A nanobody against a mycobacterial sigma factor domain

Our target was a protein from Mycobacteriaceae containing a region 4 type 2 domain of RNA polymerase sigma factor 70. The site was mostly helical, a surface of nonpolar side chains with arginines among them, together with a little loop near the C terminus.

Here is the target sequence: MTTDDHARLSSASPTTPPGVAPNRARVATALAHLSTDHRALLRRAVYDGWSTTQIAADLQIAENTVKAQLHYALRTLQQTLRDMGTVL

And here is the starting binder, a 120-residue nanobody: QVQLQESGGGLVQAGGSLRLSCAASGSISGIIYMGWYRQAPGKQRELLASIYMFGGTEYADSVKDRFTISRDNAKNTVYLQINSLKPEDTAVYYCNSESLVLFYFLLAYWGQGTQVTVSS

In silico complex, binder last:
């Protein structure tokens, strides 16, 4: 797998609030906090571009269950990253 | 790259309402989160409301009875309806987005802010 160099945007505006400055190690750590199932689900939806309908059909579960699990995964990922930024 | 443009701020009397808008443009397909924050002079920035990629919303306790976040996917725009405004709601209101790119990076973007001034 080739690792791409991604140019980071400088948050140079003095009126722009500070944001999370992500890096690969921190994102990888936060993703590892998710269960294997939540991480795989999030990858399907966000990276692979599957709709919640497609995921529900593939897993043979209710679409509302897929949405609830994706919401939990996203909220958990975001909170983990914010906690890591706070410690640093 | 995502650009966020807030609008809808202004001067309003106490008890009034405003609808703030945040239009997102650019590389918007990776956005997993959008939120509204405010900052009054001399105070820390305060999270008000959040909306996640699949529709879930969350609110700060201080505003959950008066503020409503919503999204129009066709316009790539997130709204904050702010009702029953009080002078203490006077602040610059900021839109924020977070994108998960290549499943490797979480990138945060901020708008320039829109001023809300509530007179008594």

Residues are numbered sequentially along each chain, with no antibody numbering scheme. Every structure and binding outcome here came from computation, and none was measured. A script chose the swaps, and each design was made from and compared with the best so far, which I will call the working design.

We began with I32T/Y52G/L107F. The binder's I32, in CDR1, lay against target V46 and L74. Its Y52, in CDR2, covered target H71, L74, R75 and Q78, hydrogen bonding to Q78, and its L107, in CDR3, touched target P22. These swaps were predicted to impair binding severely, and we kept the starting design. No reliable pose emerged. Losing a whole aromatic ring and a nonpolar neighbor probably removed too much packing.

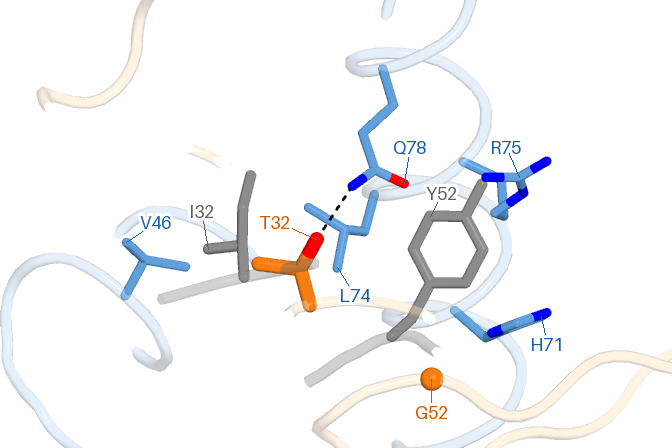
Binder swaps Y52G and I32T near target V46, H71, L74, R75 and Q78, with old side chains gray, new ones orange and target residues blue. Here and below, any dashes link polar atoms that lie close in one sampled model; the description keeps to bonds found in a majority of the models.

Next came E98Q/F105Y, both in CDR3. E98 had a hydrogen bond to target Q78 and a salt bridge to target R82, while F105 rested on target R24. This binder was predicted to outbind the start, and it became the working design. Q98 gave up the salt bridge, kept the hydrogen bond and reached target L88, and Y105 stayed on R24. The neutral amide may have suited a leucine neighbor, but we could not credit either swap alone.

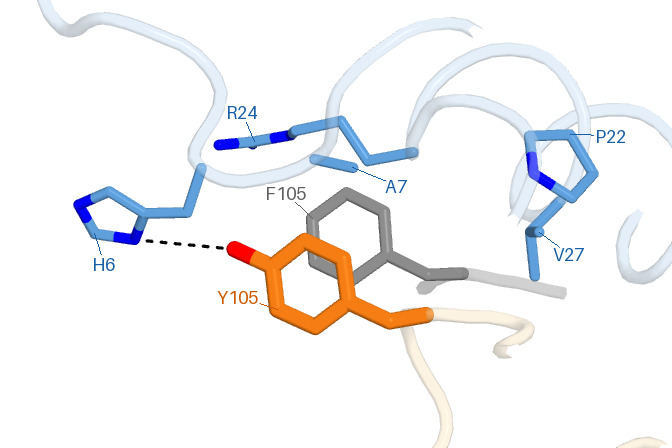
Binder swap F105Y near target P22, R24 and V27.

In G56L/Q98Y/Y104D, the old G56 in CDR2 only grazed target H71, Q98 met target Q78 and L88, and Y104 in CDR3 lay on target R24. The variant was modelled as a far weaker binder and was dropped. L56 reached target H71 and R75, and D104 formed a salt bridge with R24, but Y98 found no stable partner. The binder moved, pulling its Y33 off Q78 and its Y52 off H71 and R75. Those losses apparently outweighed the gains.

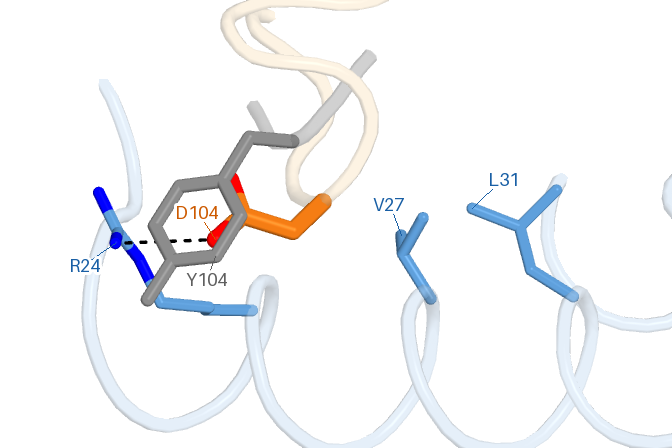
Binder swap Y104D near target R24, V27 and L31.

I32Y/Y52Q returned to the isoleucine on target V46 and L74 and the tyrosine spanning target H71 to Q78. The pair was predicted to impair binding badly, so the working design stood. In a shifted pose, Y32 touched target L74 and L77, and Q52 hydrogen bonded to H71 but no longer reached R75 or Q78. The binder's F54 also left L74. Hydrogen bonds seemed a poor substitute for a broad ring here, though the bulkier Y32 may have shared the blame.

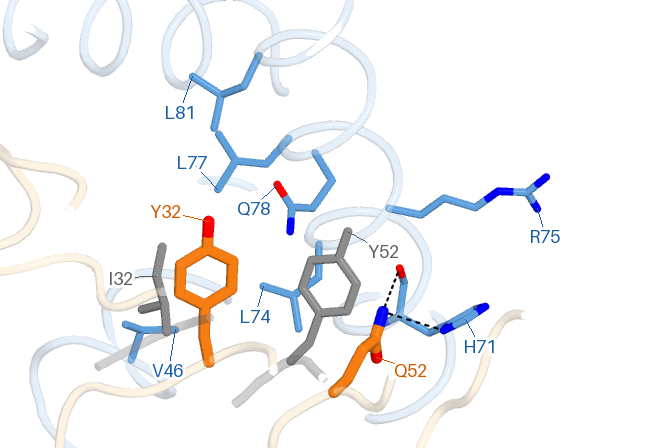
Binder swaps Y52Q and I32Y near target V46, H71, L74, R75 and Q78.

Then we had G56A/L107F, at two residues that merely brushed the target, G56 at H71 and L107 now at A21. This binder was expected to outbind the working design, and it took over. A56 settled against H71, while F107 only skimmed target L9. With a change of pose, the binder's Y52 regained its hydrogen bond to target Q78, and its E58 packed against and hydrogen bonded to H71. The added methyl group may have helped seat CDR2, although it was not tested alone.

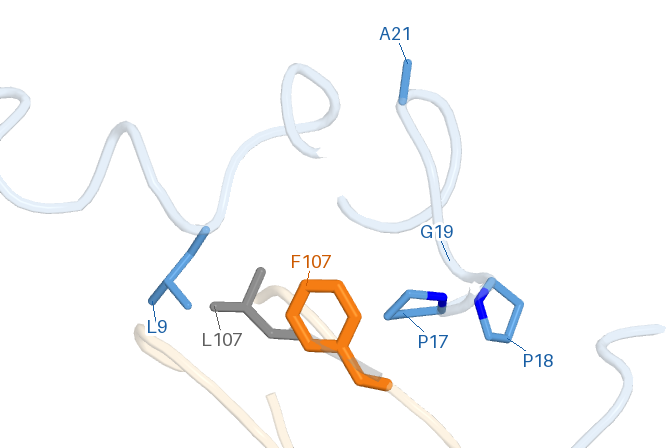
Binder swap L107F near target L9, P18 and A21.

Q98E/Y104E/L106V was confined to CDR3. Q98 contacted target Q78 and L88, Y104 now covered target R24, A28 and L31, and L106 touched L88. The variant was computed to be about equally effective and was not adopted. As the pose shifted, E98 recovered the salt bridge to target R82, and E104 touched only R24. V106 met target V27, L81 and L88, with a backbone hydrogen bond to target N23. Gains and losses plausibly cancelled.

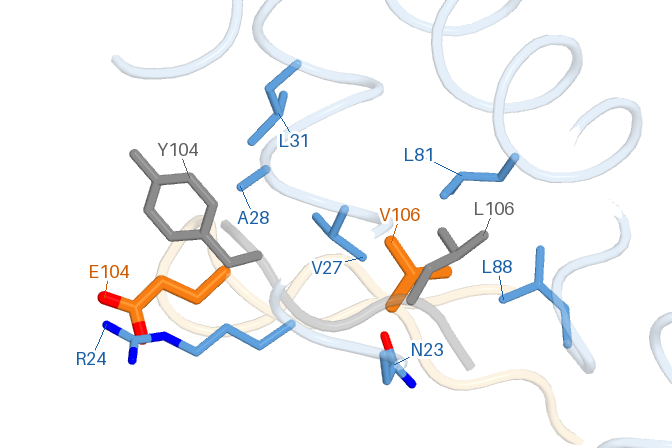
Binder swaps L106V and Y104E near target N23, R24, V27, L81 and L88.

With L106Y/A108S, both of the old CDR3 residues leaned on target L88. The swaps had little predicted effect on binding, and the working design stayed. Y106 spread over target L77, L81 and L88 and made the backbone hydrogen bond to target N23, while S108 remained on L88. But the binder's Y104 lost target A28 and L31, which may have offset the larger ring's contribution.

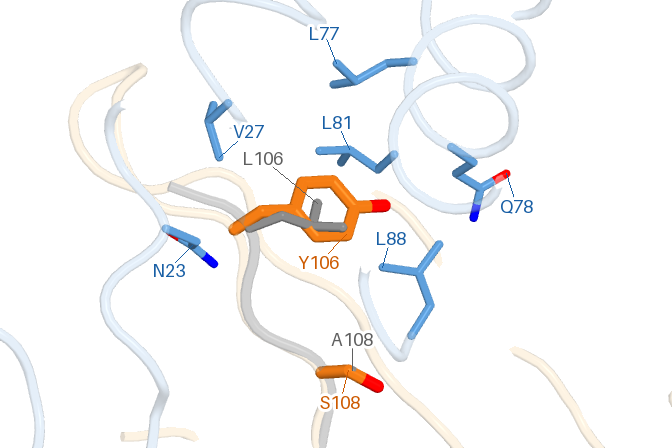
Binder swaps L106Y and A108S near target N23, L77, L81 and L88, with the old binder laid onto the new pose.

A56Y/Y104R replaced the alanine on target H71 and the tyrosine on target R24, A28 and L31. This binder was predicted to underperform the working design and was set aside. Y56 touched target K67, A68 and H71, although the binder's E58 lost its packing on H71. R104 brought a positive charge close to the positive R24, so repulsion was a likely cost.

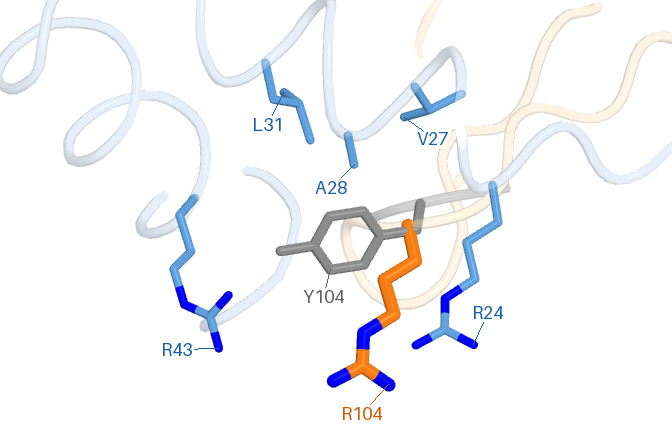
Binder swap Y104R near target R24, A28 and L31.

A56Y/Y104E/L106Y again changed the residues on target H71 and R24, along with the leucine on target L88. It was modelled as roughly as good a binder as the working design, which we retained. Y56 made the same contacts as before, E104 formed a salt bridge with R24, and Y106 covered target L77, L81 and L88. So tyrosine could be tolerated at 56, which strengthened the suspicion against R104, though position 106 differed too.

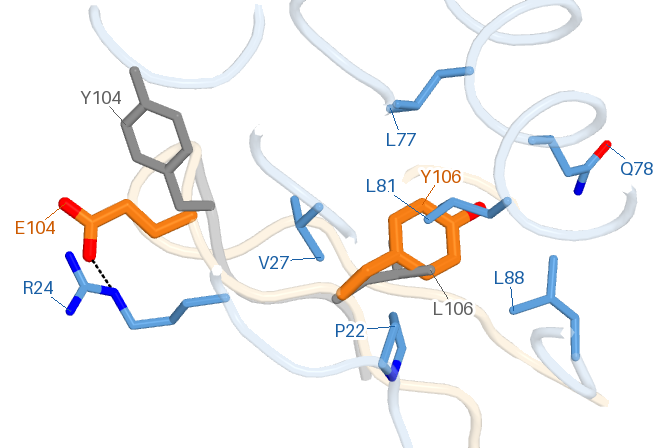
Binder swaps L106Y and Y104E near target R24, L77, L81 and L88.

In M53K/Y104E/L106Y, the CDR2 methionine had rested on target V46, with Y104 on target R24, A28 and L31 and L106 on target L88. These swaps were predicted to improve binding, and all were carried forward. E104 packed against R24 and paired with its charge. Y106 covered the target's leucines and made the backbone hydrogen bond to target N23. K53 hardly touched target A45, but the pose changed and the binder's F54 gained V46. Compared with the previous design, having lysine at 53 and alanine at 56 made the difference, perhaps by letting CDR2 sit better.

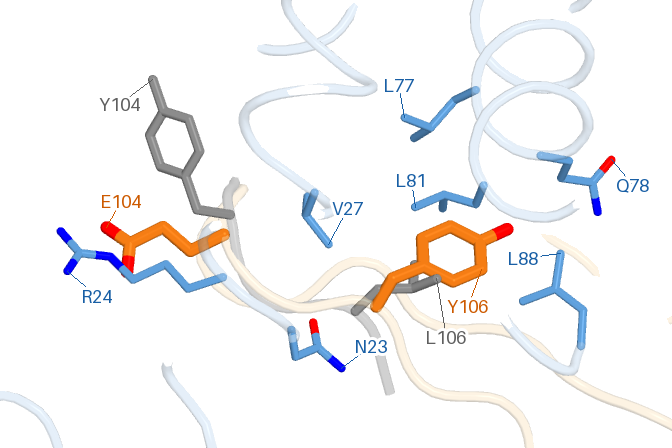
Binder swaps L106Y and Y104E near target N23, R24, L77, L81 and L88.

Y105L/Y106L exchanged neighboring tyrosines, the first on target V20 and R24, the second on target N23, L77, L81 and L88. The binder was expected to underperform the working design, and we discarded it. The pose moved, L105 kept only R24, and L106 made just glancing contacts, without the backbone hydrogen bond. The binder's E104 also lost its packing on R24. Leucines probably filled this stretch less well than the rings had.

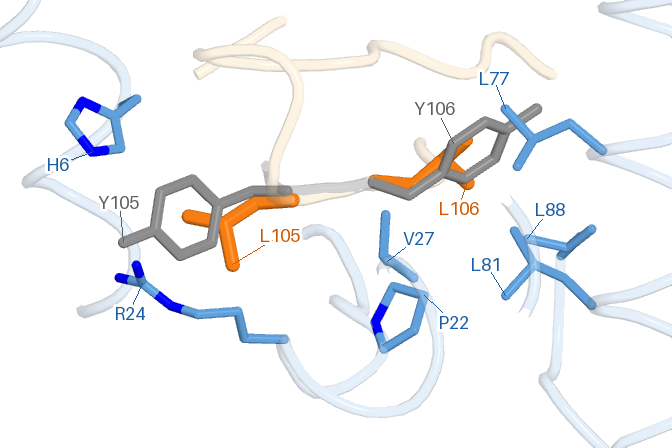
Binder swaps Y106L and Y105L near target R24, L77, L81 and L88, with the old binder laid onto the new pose.

I32V/Y52W/A56P involved I32 on target V46 and L74, Y52 across target H71 to Q78, and A56 on H71. The variant was computed to be a comparable binder and was not kept. V32 held only L74, and P56 stayed on H71. W52 covered the same residues as the tyrosine, hydrogen bonding to H71 instead of Q78. Unlike glycine or glutamine, tryptophan preserved a broad aromatic face, which likely explained the tolerance.

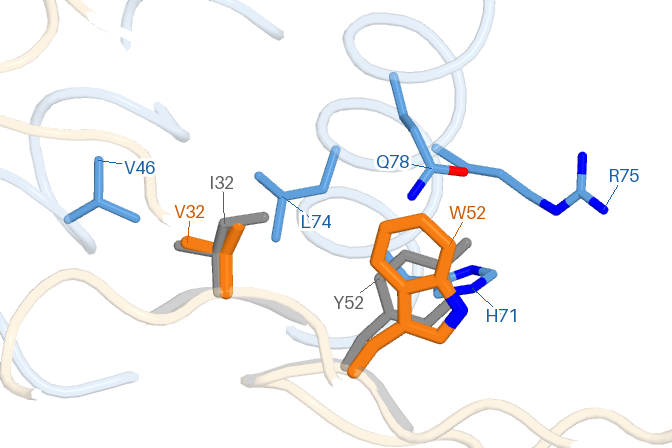
Binder swaps Y52W and I32V near target V46, H71, L74, R75 and Q78.

In K53Y/E104A, the lysine had only slight contact with target A45, and the glutamate had its salt bridge with target R24. The pair made little difference to predicted binding, leaving the working design in place. Y53 brushed target A45, V46 and L70, and A104 still packed on R24. The binder's F54 left A45 and gained target K67 and H71. The salt bridge thus looked dispensable, unless changes around CDR2 compensated for it.

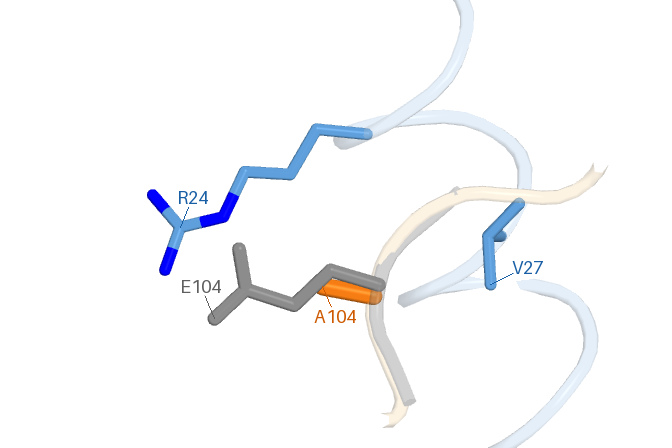
Binder swap E104A near target R24 and V27.

F54N/A56I/Y105F came next. F54, in CDR2, nestled among target A45, V46, T52, L70 and L74, while A56 touched target H71 and Y105 touched target V20 and R24. This binder was predicted to fall far short of the working design and was dropped. It had no trustworthy pose from which to read contacts. My main suspect was the small, polar asparagine facing a largely nonpolar patch, though the other swaps could have contributed.

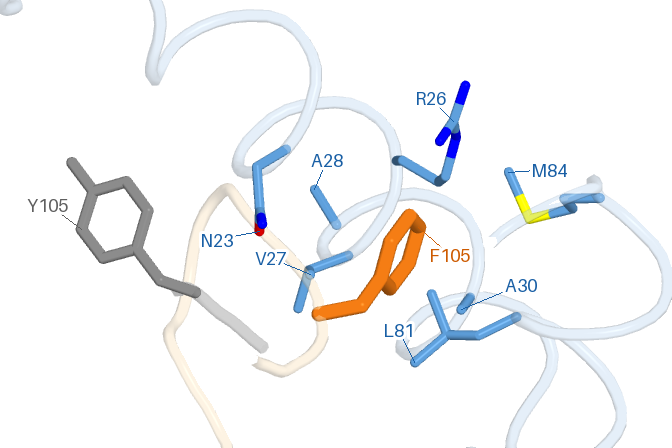
Binder swap Y105F near target N23, V27 and L81, with the variant laid onto the earlier design's pose.

I32W/F54I changed that same phenylalanine and the isoleucine that shared target V46 and L74 with it. The variant was modelled as a much weaker binder, and we left it behind. W32 added target L77, Q78 and L81, whereas I54 lost target A45 and V46. The binder shifted, breaking the hydrogen bond from its Y52 to Q78 and taking its L102 off target Y47 and its F103 off target R39. Extra bulk at 32, a poorer fit at 54, or both may have unseated it.

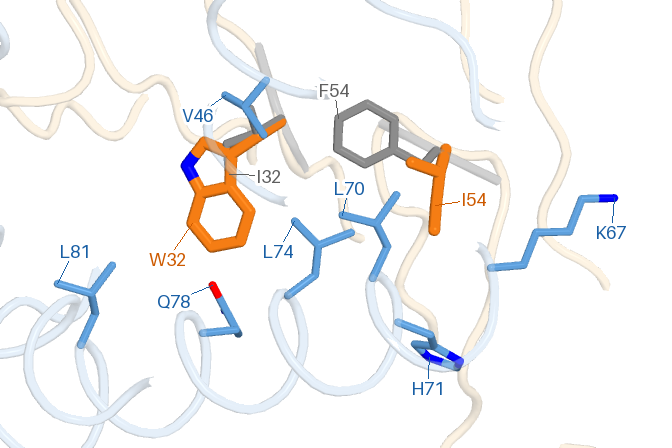
Binder swaps F54I and I32W near target V46, L70, L74 and Q78, with the old binder laid onto the new pose.

Then came A56G/E58M/Q98P. A56 touched target H71, E58 in CDR2 hydrogen bonded to H71 and formed a salt bridge with target R75, and Q98 met target Q78 and L88. The swaps were predicted to impair binding heavily and were not adopted. No dependable pose was found. Methionine and proline could not supply those polar side-chain interactions, and proline may also have distorted the base of CDR3.

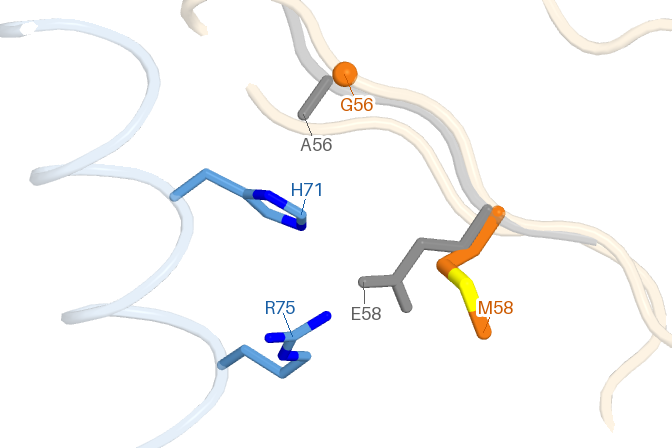
Binder swaps E58M and A56G near target H71 and R75, with the variant laid onto the earlier design's pose.

A56F/F103L/Y106G altered A56 on target H71, Y106 on target N23 and the leucines, and F103, which reached from CDR3 to target L31, R39, L42, R43 and Y47. The binder was expected to underperform the working design by a wide margin, so that design stood. In an altered pose, F56 touched target K67, A68 and H71, L103 abandoned its patch for target R24 and V27, and G106 made almost no contact. Removing both rings probably cost CDR3 its anchors.

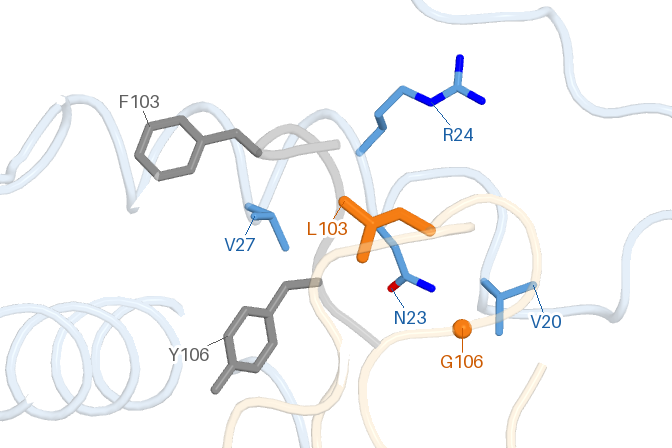
Binder swaps F103L and Y106G near target V20, N23, R24 and V27, with the old binder laid onto the new pose.

In K53L/L100V/Y105F, K53 had grazed target A45, L100 in CDR3 had packed on target V46, and Y105 had lain on target V20 and R24. The variant was computed to be a far weaker binder and was discarded. L53 and F105 touched the target only lightly, and V100 traded V46 for a backbone hydrogen bond to target Y47. As the pose shifted, the binder's I32 and F54 also left V46. Uncovering that valine may have been the cost, but why such mild swaps moved so much was unclear.

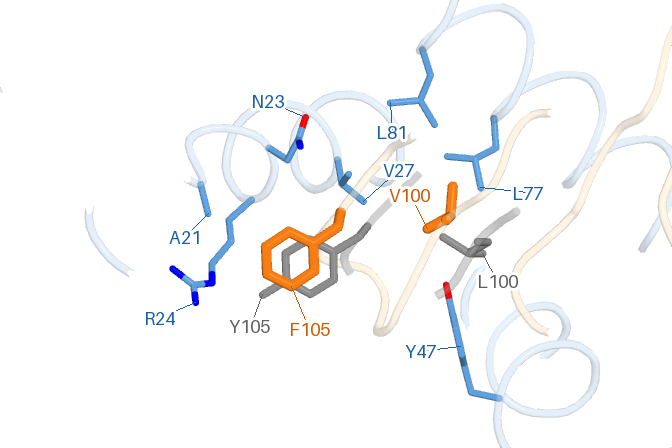
Binder swaps Y105F and L100V near target N23, R24, V27 and Y47.

M34T/Y105D paired a CDR1 methionine that had no lasting target contact with the tyrosine on target V20 and R24. The swaps had essentially no predicted effect on binding and were not carried forward. T34 likewise stayed clear of the target. D105 lost V20 but formed a salt bridge with R24, while the binder's Y106 lost its hydrogen bond to target N23. Charge pairing may have made up for the missing ring.

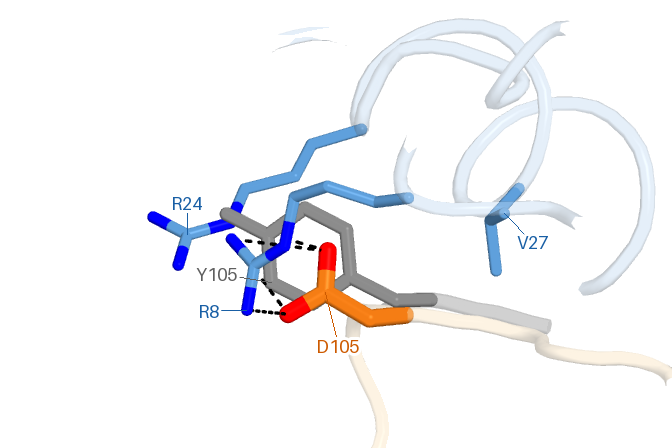
Binder swap Y105D near target R8, R24 and V27, with the old binder laid onto the new pose.

The best design overall was therefore the one carrying M53K/G56A/E98Q/Y104E/F105Y/L106Y/L107F. It was predicted to bind far better than the start, with a confidently modelled interface.

Here is its sequence: QVQLQESGGGLVQAGGSLRLSCAASGSISGIIYMGWYRQAPGKQRELLASIYKFGATEYADSVKDRFTISRDNAKNTVYLQINSLKPEDTAVYYCNSQSLVLFEYYFAYWGQGTQVTVSS

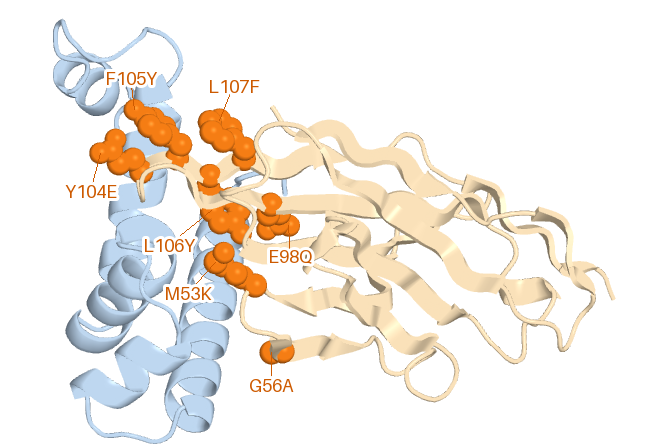
The whole final complex, with the target pale blue, the binder pale orange and side chains that differ from the start as orange spheres.

So what did this target want? Bearing in mind that swaps always came in groups, the predictions favored aromatic rings at the main contacts. That meant tyrosine or tryptophan at binder position 52 across target H71 to Q78, phenylalanine at 54 among target V46, L70 and L74, phenylalanine at 103 by target L42 and Y47, and tyrosine at 106 on target L77, L81 and L88. Around target V46, they favored modest aliphatic side chains, isoleucine or valine at binder 32 and leucine at 100.

For the binder's polar contacts, they favored glutamate at 58 facing target H71 and R75, and glutamine or glutamate at 98 facing target Q78. Alanine suited 56, with some latitude. Beside target R24, glutamate, alanine or tyrosine was acceptable at binder 104, and tyrosine or aspartate at 105. The predictions argued against a positive charge next to R24, large rings at binder 32, and giving up the anchoring aromatics, even when the replacement brought new contacts of its own.